Mutating an antibody Fv against an EthD domain-containing protein

This site posed a problem of mixed chemistry. One part was aromatic and aliphatic, built from strands and the helices beside them, while the neighbouring loops were polar and rich in aspartate. An antibody had to cover the greasy surface and still find partners for the charged groups that it took away from water. The target was an EthD domain-containing protein, possibly represented here by just one domain. All structures and binding effects below came from computation, not experiment.

Target sequence: MIKFAYMINRIDGISYDEFVDYHRQRHAPLFTSIPEARQYVRKYAVSHPVPAPGYPVPAFDGMTEIWFDSWEDINNFFSSANYKELVQPDERTFVDHDSVAVMVTEEKVIIS

Starting Fv: VH: QVQLVQSGAEVKKPGASVKVSCKASGYNILFLMISWVRQAPGQGLEWMGVIYVMGDTAYAQKLQGRVTMTTDTSTSTAYMELRSLRSDDTAVYYCARLQNYYMDVWGQGTTVTVSS VL: DIQMTQSPSSLSASVGDRVTITCRASEDVSNKFSWYQQKPGKAPKLLIYAASNLHTGVPSRFSGSGSGTDFTLTISSLQPEDFATYYCQQNRRGTTFGQGTKLEIK

Predicted starting complex, target first:
Amino acid sequence: MIKFAYMINRIDGISYDEFVDYHRQRHAPLFTSIPEARQYVRKYAVSHPVPAPGYPVPAFDGMTEIWFDSWEDINNFFSSANYKELVQPDERTFVDHDSVAVMVTEEKVIIS
Amino acid sequence: QVQLVQSGAEVKKPGASVKVSCKASGYNILFLMISWVRQAPGQGLEWMGVIYVMGDTAYAQKLQGRVTMTTDTSTSTAYMELRSLRSDDTAVYYCARLQNYYMDVWGQGTTVTVSS
Amino acid sequence: DIQMTQSPSSLSASVGDRVTITCRASEDVSNKFSWYQQKPGKAPKLLIYAASNLHTGVPSRFSGSGSGTDFTLTISSLQPEDFATYYCQQNRRGTTFGQGTKLEIK
């Protein structure tokens, strides 16, 4: 199982709280609603920074983690018609694409 | 580290199309953001557009309808196609990795000459 | 589109001089602003990002300052290898470059 990690910042003109609310209440339900999510996605999590006194200001406003069985499934999901036609346009409404960072990992659980 | 290697120089006639390639090494092209910038002889830099992670695009308004930016993940290559070429499209065409708003890795450039 | 206007369009200076180049945006770009160096026949090279941060490997004689609409690139002690054209860029709304500043070494 491999993980797609997607680090994001909000667009200009919305607050952090508006971004978090939209991500959790609007975008995440849309993401899970497409047939390809059921077909390819094994786990899906959204994370947002919390106050961390004494730590640096976060470089990102949020993180999305998506688990897949294979590299082929990642490619098939993100090239699918419903992702491109429904999910990707919705990302434009709240995600600043110019600052996105992506990582694909194999997760080794050390403490469970 | 990411390296970007572009296709060779091209000579085209007005009305033709050109497709410039940009091969990425050290990273999967699907997860790179590639911006395209051109520079006419003796002129400054002109942004043409960008292809974002997972393939979404944005183009400079003056080029809308004439430009298409794509990727091929099997070859780790980004493409910029400019159609209906005119003599003022003569330029060096650069691809660059967009990282956190900025273009931090650049291809070597591709000279495209449009002449009759 | 946000217009980026650089000053001067060209200048000559001697090795060791302090050089400043300015860039004005037609509207507020916050700190979504960068400086590039381009030598003849070469691709541009990122110098400064987020208005004031040195990109990795850039000599400490380069510095950037400003926010909003007015930005400055400074070279504290000019070296022979600094002969180049310098471009500013905004990326708050779309992407636009300044027209360039050609720096000639006397």

Residues are numbered sequentially along each chain, without an antibody numbering scheme. Those marked VH or VL belong to the antibody.

In the starting model, VH Phe31 lay against target Phe4, Trp71, Val102 and Val104, with VH Val53 and Met54 covering more of the hydrophobic surface. VH Tyr52, Leu98 and Tyr101 met the target loop running from Asp96 to Ser99. Salt bridges joined VH Asp56 to target Arg92 and VL Arg92 to target Asp12. Each variant was made from, and compared with, the best design up to that point, which I call the parent.

The first mutation evaluated was VH p.Leu30Phe, and the resulting Fv was predicted to bind far more tightly than the starting design. The leucine, in CDR-H1, had only grazed target Asn75. The phenylalanine packed against target Phe4 and Val104 on the strands and Trp71 and Ile74 on a helix, while neighbouring VH Phe31 gave up target Phe4 and picked up Met103. The larger, flat ring probably filled a hydrophobic recess between helix and sheet that leucine had left unused. This variant became the parent.

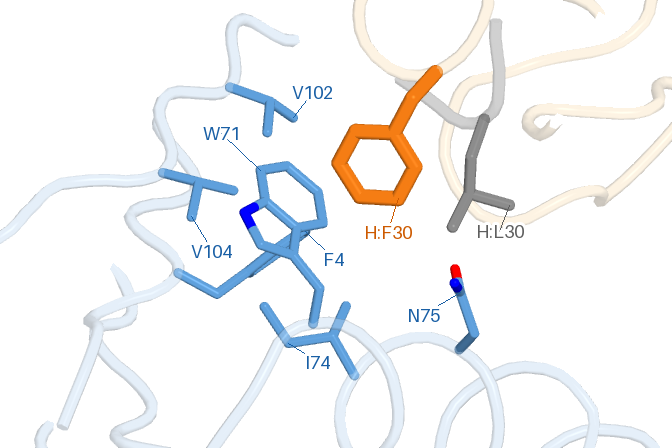
VH p.Leu30Phe is shown with target Phe4, Trp71, Ile74 and Val104, with the old side chain in gray, the new one in orange and target residues in blue, as in all the close-ups. Here and below, any dashes link polar atoms that lie close in one sampled model; only those that persist from model to model count as bonds in the text.

VH p.Phe31Tyr left the Fv an equally good binder, as far as the prediction could tell. Both rings packed on target Trp71, Met103 and Val104. The added hydroxyl seemed to be accommodated without finding a hydrogen-bonding partner on the target, and the parent was kept.

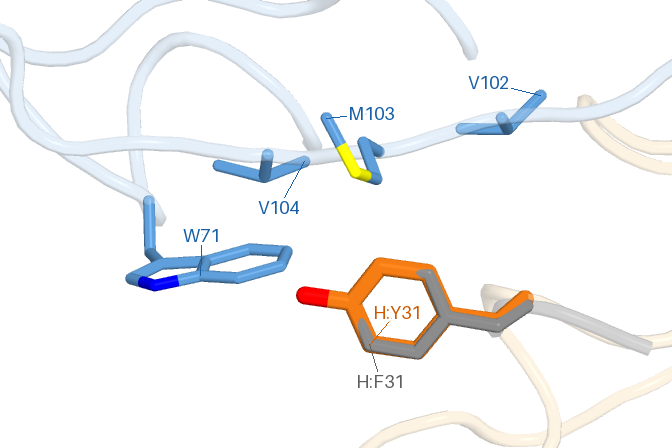
VH p.Phe31Tyr is shown with target Trp71, Val102, Met103 and Val104.

Variant VH p.Met54Gly behaved in the calculation as a severely compromised binder. The methionine, in CDR-H2, had packed against target Phe4, Tyr6 and Phe78, and its backbone had hydrogen-bonded to target Gln88. With glycine the complex could not be modelled reliably, so there were no new contacts to inspect. Removing the side chain presumably emptied this aromatic pocket and may also have loosened the loop. The mutation was dropped.

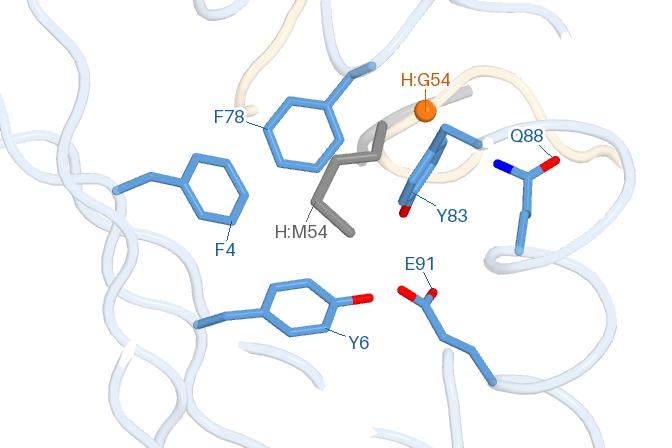
VH p.Met54Gly is shown with target Phe4, Tyr6, Phe78, Tyr83 and Gln88.

Predicted affinity after VH p.Tyr52His stood about level with that of the parent. The tyrosine had packed on target His97 and Asp98 and hydrogen-bonded to the latter. Histidine kept the hydrogen bond and the His97 contact but lost the packing on Asp98, and VH Phe31 gained target Val102. A smaller polar ring could apparently do much the same job, but Tyr52 stayed.

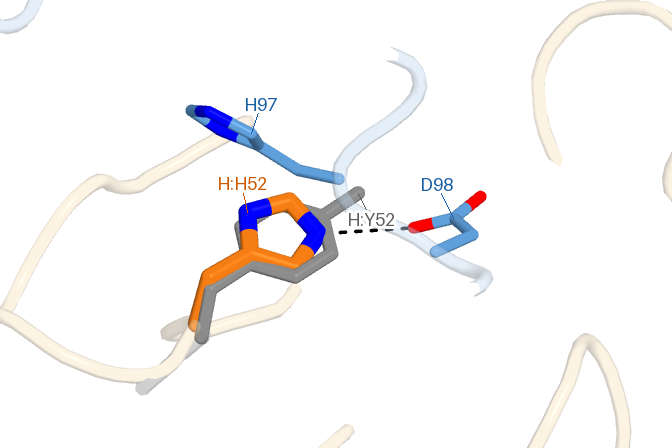
VH p.Tyr52His is shown with target His97 and Asp98.

With VH p.Asp56Glu under evaluation, the model gave a far looser binder than the parent. The aspartate had rested against target Gln88 and His97 while forming its salt bridge with target Arg92, and the glutamate variant yielded no trustworthy binding geometry. Since the charge was unchanged, I suspect that the extra methylene pushed the carboxylate beyond where this snug site could use it. The parent kept its aspartate.

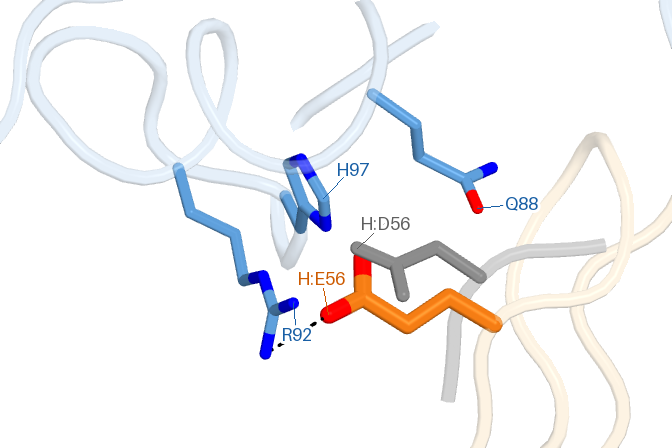
VH p.Asp56Glu is shown with target Gln88, Arg92 and His97.

VH p.Tyr52Leu + p.Tyr101Ser left the Fv a much weaker binder by prediction, with no dependable model of the complex. Besides the contacts of VH Tyr52, the pair put at risk those of VH Tyr101 in CDR-H3, which had packed on target Asp96, Asp98 and Ser99, hydrogen-bonded to Asp96 and Ser99, and made a backbone-to-backbone hydrogen bond with Asp98. Both rings gripped the same target loop, and this variant alone could not show which loss mattered more. Neither mutation was kept.

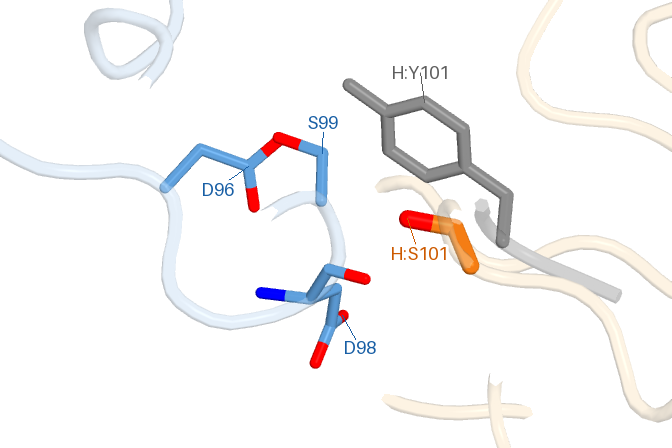
VH p.Tyr101Ser, one mutation of the pair, is shown with target Asp96, Asp98 and Ser99.

Variant VH p.Tyr52Leu + p.Asp56Glu was modelled as a badly impaired binder, and again its placement on the target was uncertain. A leucine side chain cannot make the hydrogen bond that tyrosine had made to target Asp98, and glutamate lengthened the partner of target Arg92. However, the glutamate had produced a large predicted loss by itself, so the pair said little about leucine. The parent was unchanged.

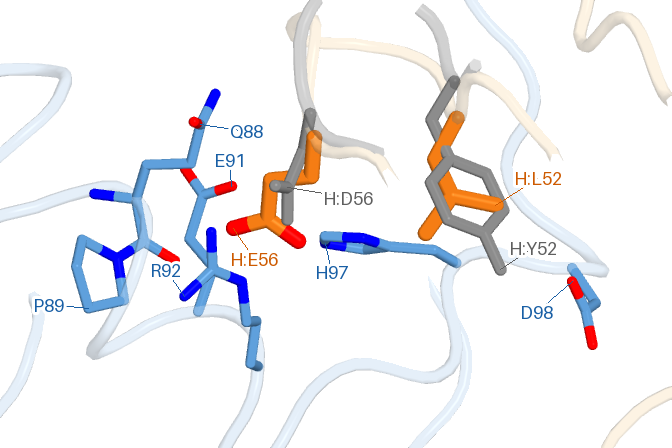
VH p.Tyr52Leu + p.Asp56Glu is shown laid onto the parent's pose, with target Gln88, Arg92, His97 and Asp98.

Computed affinity after VH p.Met33Pro stood below that of the parent. The methionine had only brushed target His97, Asp98 and Val100. Proline retained a faint contact with His97, and VH Phe31 gained target Val102. Such small changes did not readily explain the loss, although proline may have strained the backbone at the end of CDR-H1. Methionine was retained.

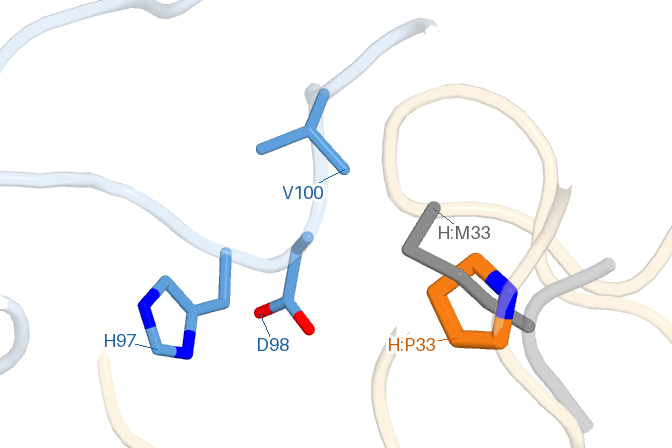
VH p.Met33Pro is shown with target His97, Asp98 and Val100.

Evaluation of VH p.Phe30Asn gave an Fv expected to bind far more loosely than the parent. The ring had contacted target Phe4, Trp71, Ile74 and Val104, whereas the asparagine variant could not be placed with confidence. A small amide would cover little of that surface and would be costly to strip of water among nonpolar neighbours. Phe30 remained.

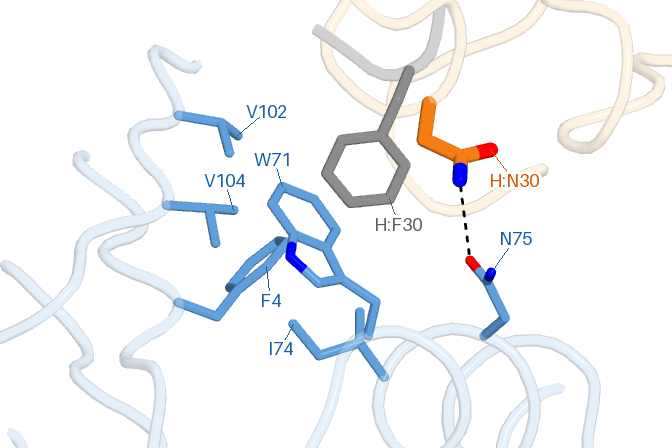
VH p.Phe30Asn is shown with target Phe4, Trp71, Ile74 and Val104.

VH p.Met54Leu made the Fv a stronger predicted binder. Leucine preserved the packing on target Phe4, Tyr6 and Phe78 and the backbone hydrogen bond to target Gln88. Elsewhere, VH Phe31 gained target Val102 and VH Asp56 lost target His97. With the same partners at position 54, the contacts offered no clear cause, but a branched, less flexible side chain might fill the pocket that glycine left empty at a lower entropic cost than methionine. Leu54 joined Phe30 in the new parent.

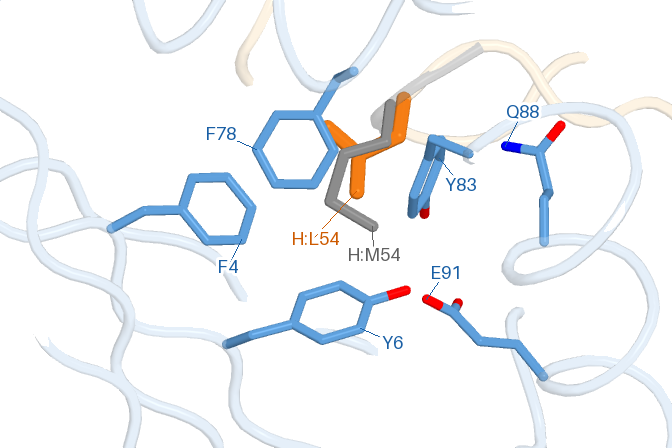
VH p.Met54Leu is shown with target Phe4, Tyr6, Phe78, Tyr83 and Gln88.

Variant VH p.Ala58Lys + p.Leu98Lys behaved as an improved binder in the model. VH position 58 made no persistent contact with the target as either residue. In CDR-H3, VH Leu98 had simply packed against target Asp98, and lysine kept that packing while adding a salt bridge. Meanwhile VH Tyr101 lost its backbone hydrogen bond to target Asp98 and its hydrogen bond to target Ser99. The new ion pair was a plausible source of the gain, but neither mutation was tested alone, and added positive charge near an acidic surface could also have helped. Both lysines were carried forward.

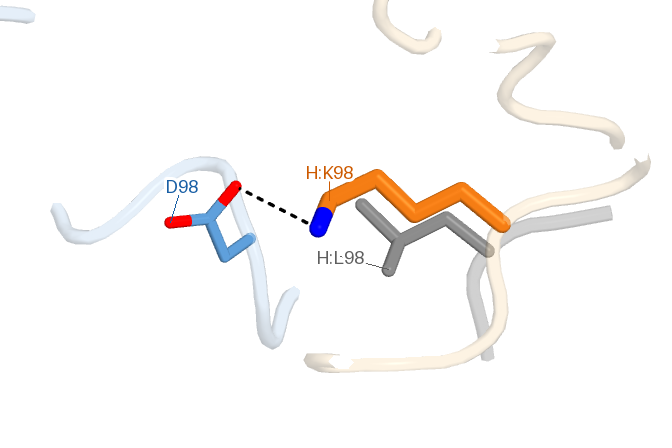
VH p.Leu98Lys, one mutation of the pair, is shown with target Asp98.

Affinity after VH p.Phe31Pro + p.Asn100Phe was predicted to fall far below that of the parent. VH Phe31 had covered target Trp71, Val102, Met103 and Val104, and proline made no lasting contact. VH Asn100 had skimmed target Asp98 and Ser99, whereas phenylalanine packed on target Phe60 and Ser99. VH Phe30 also gained target Val104, and VH Tyr101 lost its packing on target Ser99. The new contacts apparently did not make up for the disruption in CDR-H1, though the two mutations could not be judged separately. The pair was discarded.

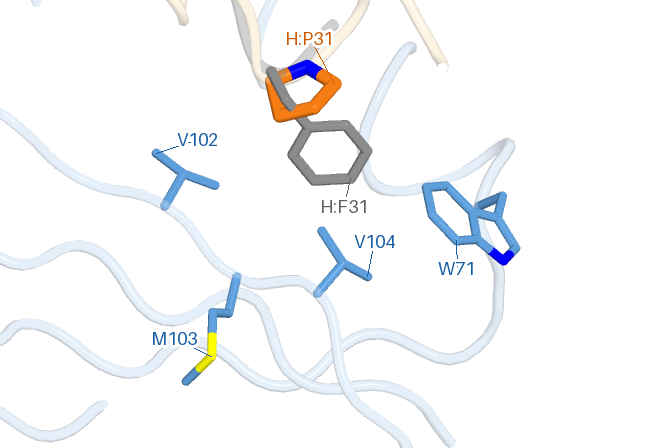
VH p.Phe31Pro, one mutation of the pair, is shown with target Trp71, Val102, Met103 and Val104.

When VH p.Tyr101Ser was evaluated alone, the Fv was computed to bind about as tightly as the parent. The tyrosine had still been packing on target Asp96, Asp98 and Ser99 and hydrogen-bonding to Asp96. Serine held none of these contacts, although VH Asn100 now packed on target Ser99. So a residue with several contacts could still be dispensable. This cast suspicion on VH Leu52 in the earlier pairing with serine, but that parent had lacked VH Lys98, which might now have been securing the loop. Tyr101 was left in place.

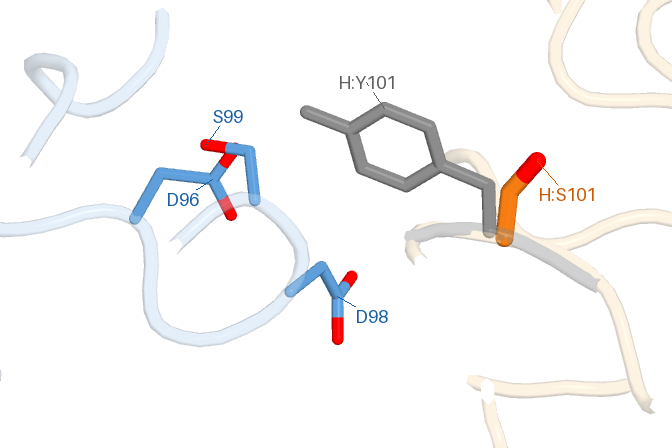
VH p.Tyr101Ser is shown with target Asp96, Asp98 and Ser99.

VL p.Lys32Arg left predicted binding essentially as good as before. The lysine, in CDR-L1, had formed a salt bridge with target Asp12, and arginine did the same. This loop aspartate seemed indifferent to which cation it met, and the parent stood.

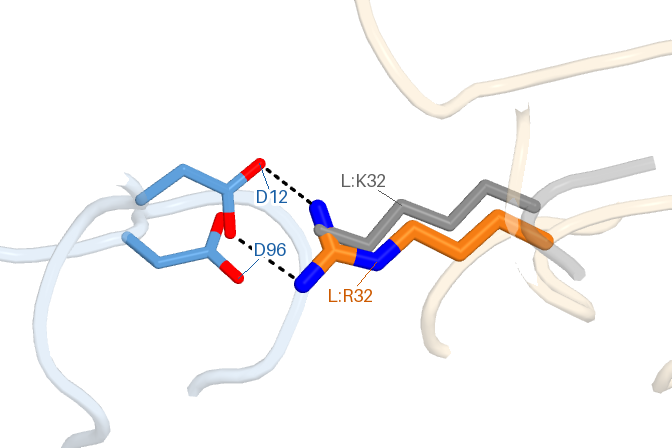
VL p.Lys32Arg is shown with target Asp12 and Asp96.

Variant VL p.Arg92Lys behaved as a binder equivalent to the parent in the prediction. The arginine, in CDR-L3, had both packed on target Asp12 and formed a salt bridge with it, while lysine kept just the salt bridge. The extra packing seemed to count for little, and the mutation was not adopted.

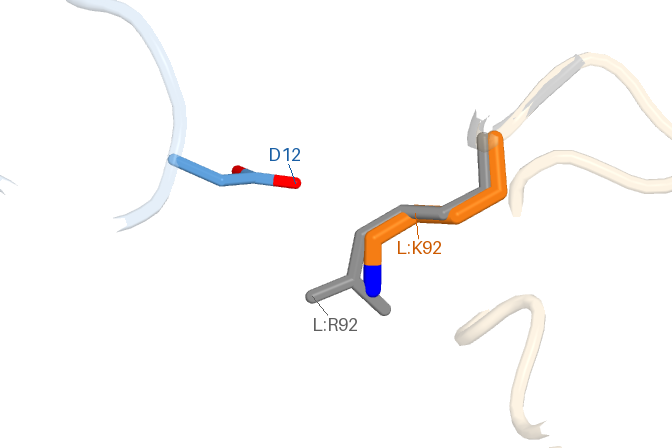
VL p.Arg92Lys is shown with target Asp12.

Modelled affinity after VH p.Phe30Ala stood below that of the parent. In this parent the ring packed on target Phe4, Trp71 and Ile74. Alanine reached only Trp71, and VH Phe31 lost target Met103. The predicted penalty was milder than with asparagine, albeit in a different parent, perhaps because a methyl group left the recess underfilled without putting a polar group into it. Phenylalanine was kept.

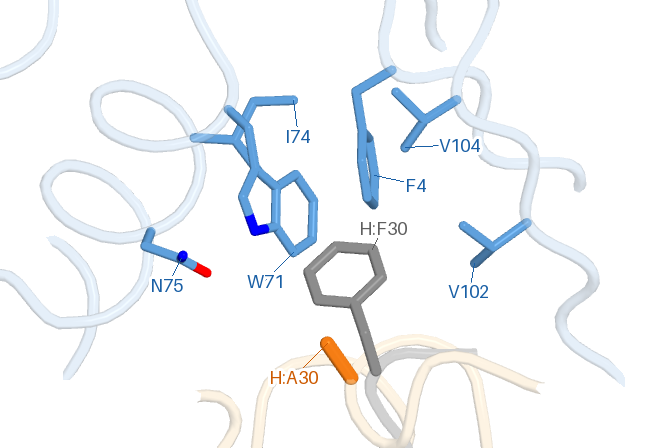
VH p.Phe30Ala is shown with target Phe4, Trp71, Ile74 and Val104.

Evaluating VH p.Phe30Arg produced a far looser predicted binder than the parent. Arginine kept the contact with target Trp71 and hydrogen-bonded to target Asn75, but lost target Phe4 and Ile74. VH Phe31 again lost target Met103, while VH Asn100 gained target Ser99. Length alone was evidently no substitute for the ring, and the hydrogen bond probably could not repay the lost packing and the cost of bringing a charge to a hydrophobic surface. The parent was retained.

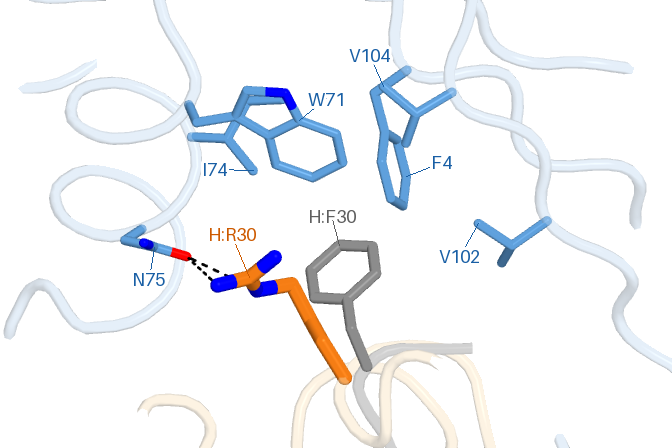
VH p.Phe30Arg is shown with target Phe4, Trp71, Ile74 and Asn75.

The best design overall was therefore VH p.Leu30Phe + p.Met54Leu + p.Ala58Lys + p.Leu98Lys, with VL unchanged. It was predicted to bind far better than the starting Fv, and its interface was modelled with confidence.

Final Fv: VH: QVQLVQSGAEVKKPGASVKVSCKASGYNIFFLMISWVRQAPGQGLEWMGVIYVLGDTKYAQKLQGRVTMTTDTSTSTAYMELRSLRSDDTAVYYCARKQNYYMDVWGQGTTVTVSS VL: DIQMTQSPSSLSASVGDRVTITCRASEDVSNKFSWYQQKPGKAPKLLIYAASNLHTGVPSRFSGSGSGTDFTLTISSLQPEDFATYYCQQNRRGTTFGQGTKLEIK

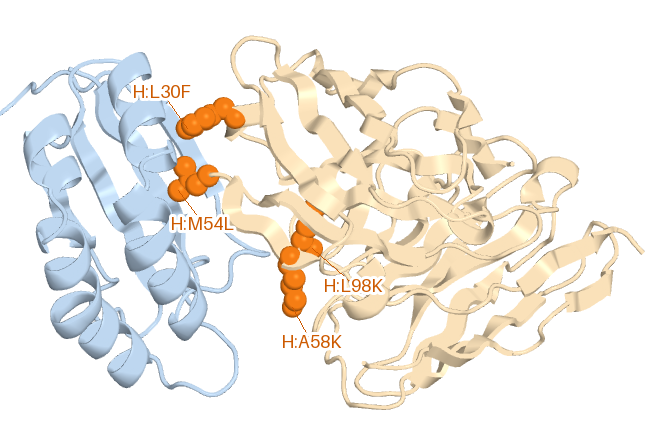
The final complex is shown with the target in pale blue, the Fv in pale orange and the side chains that differ from the start as orange spheres.

For this target, the predictions favored well-fitted hydrophobic side chains above all: phenylalanine at VH 30 against target Phe4, Trp71 and Ile74, and leucine at VH 54 against target Phe4, Tyr6 and Phe78. Either phenylalanine or tyrosine served at VH 31, over target Trp71, Met103 and Val104. Around this core they favored aspartate at VH 56 for target Arg92, a hydrogen-bonding ring at VH 52 for target Asp98, and lysine at VH 98 for the same aspartate, though that lysine was only tested together with VH Lys58. Lysine and arginine served equally at VL 32 and VL 92 opposite target Asp12, and the ring at VH 101 was dispensable in the later parent. The predictions argued against small, polar or charged residues at VH 30, glycine at VH 54, glutamate at VH 56 and proline at VH 33, and, on the weaker evidence of paired mutations, against proline at VH 31 and leucine at VH 52.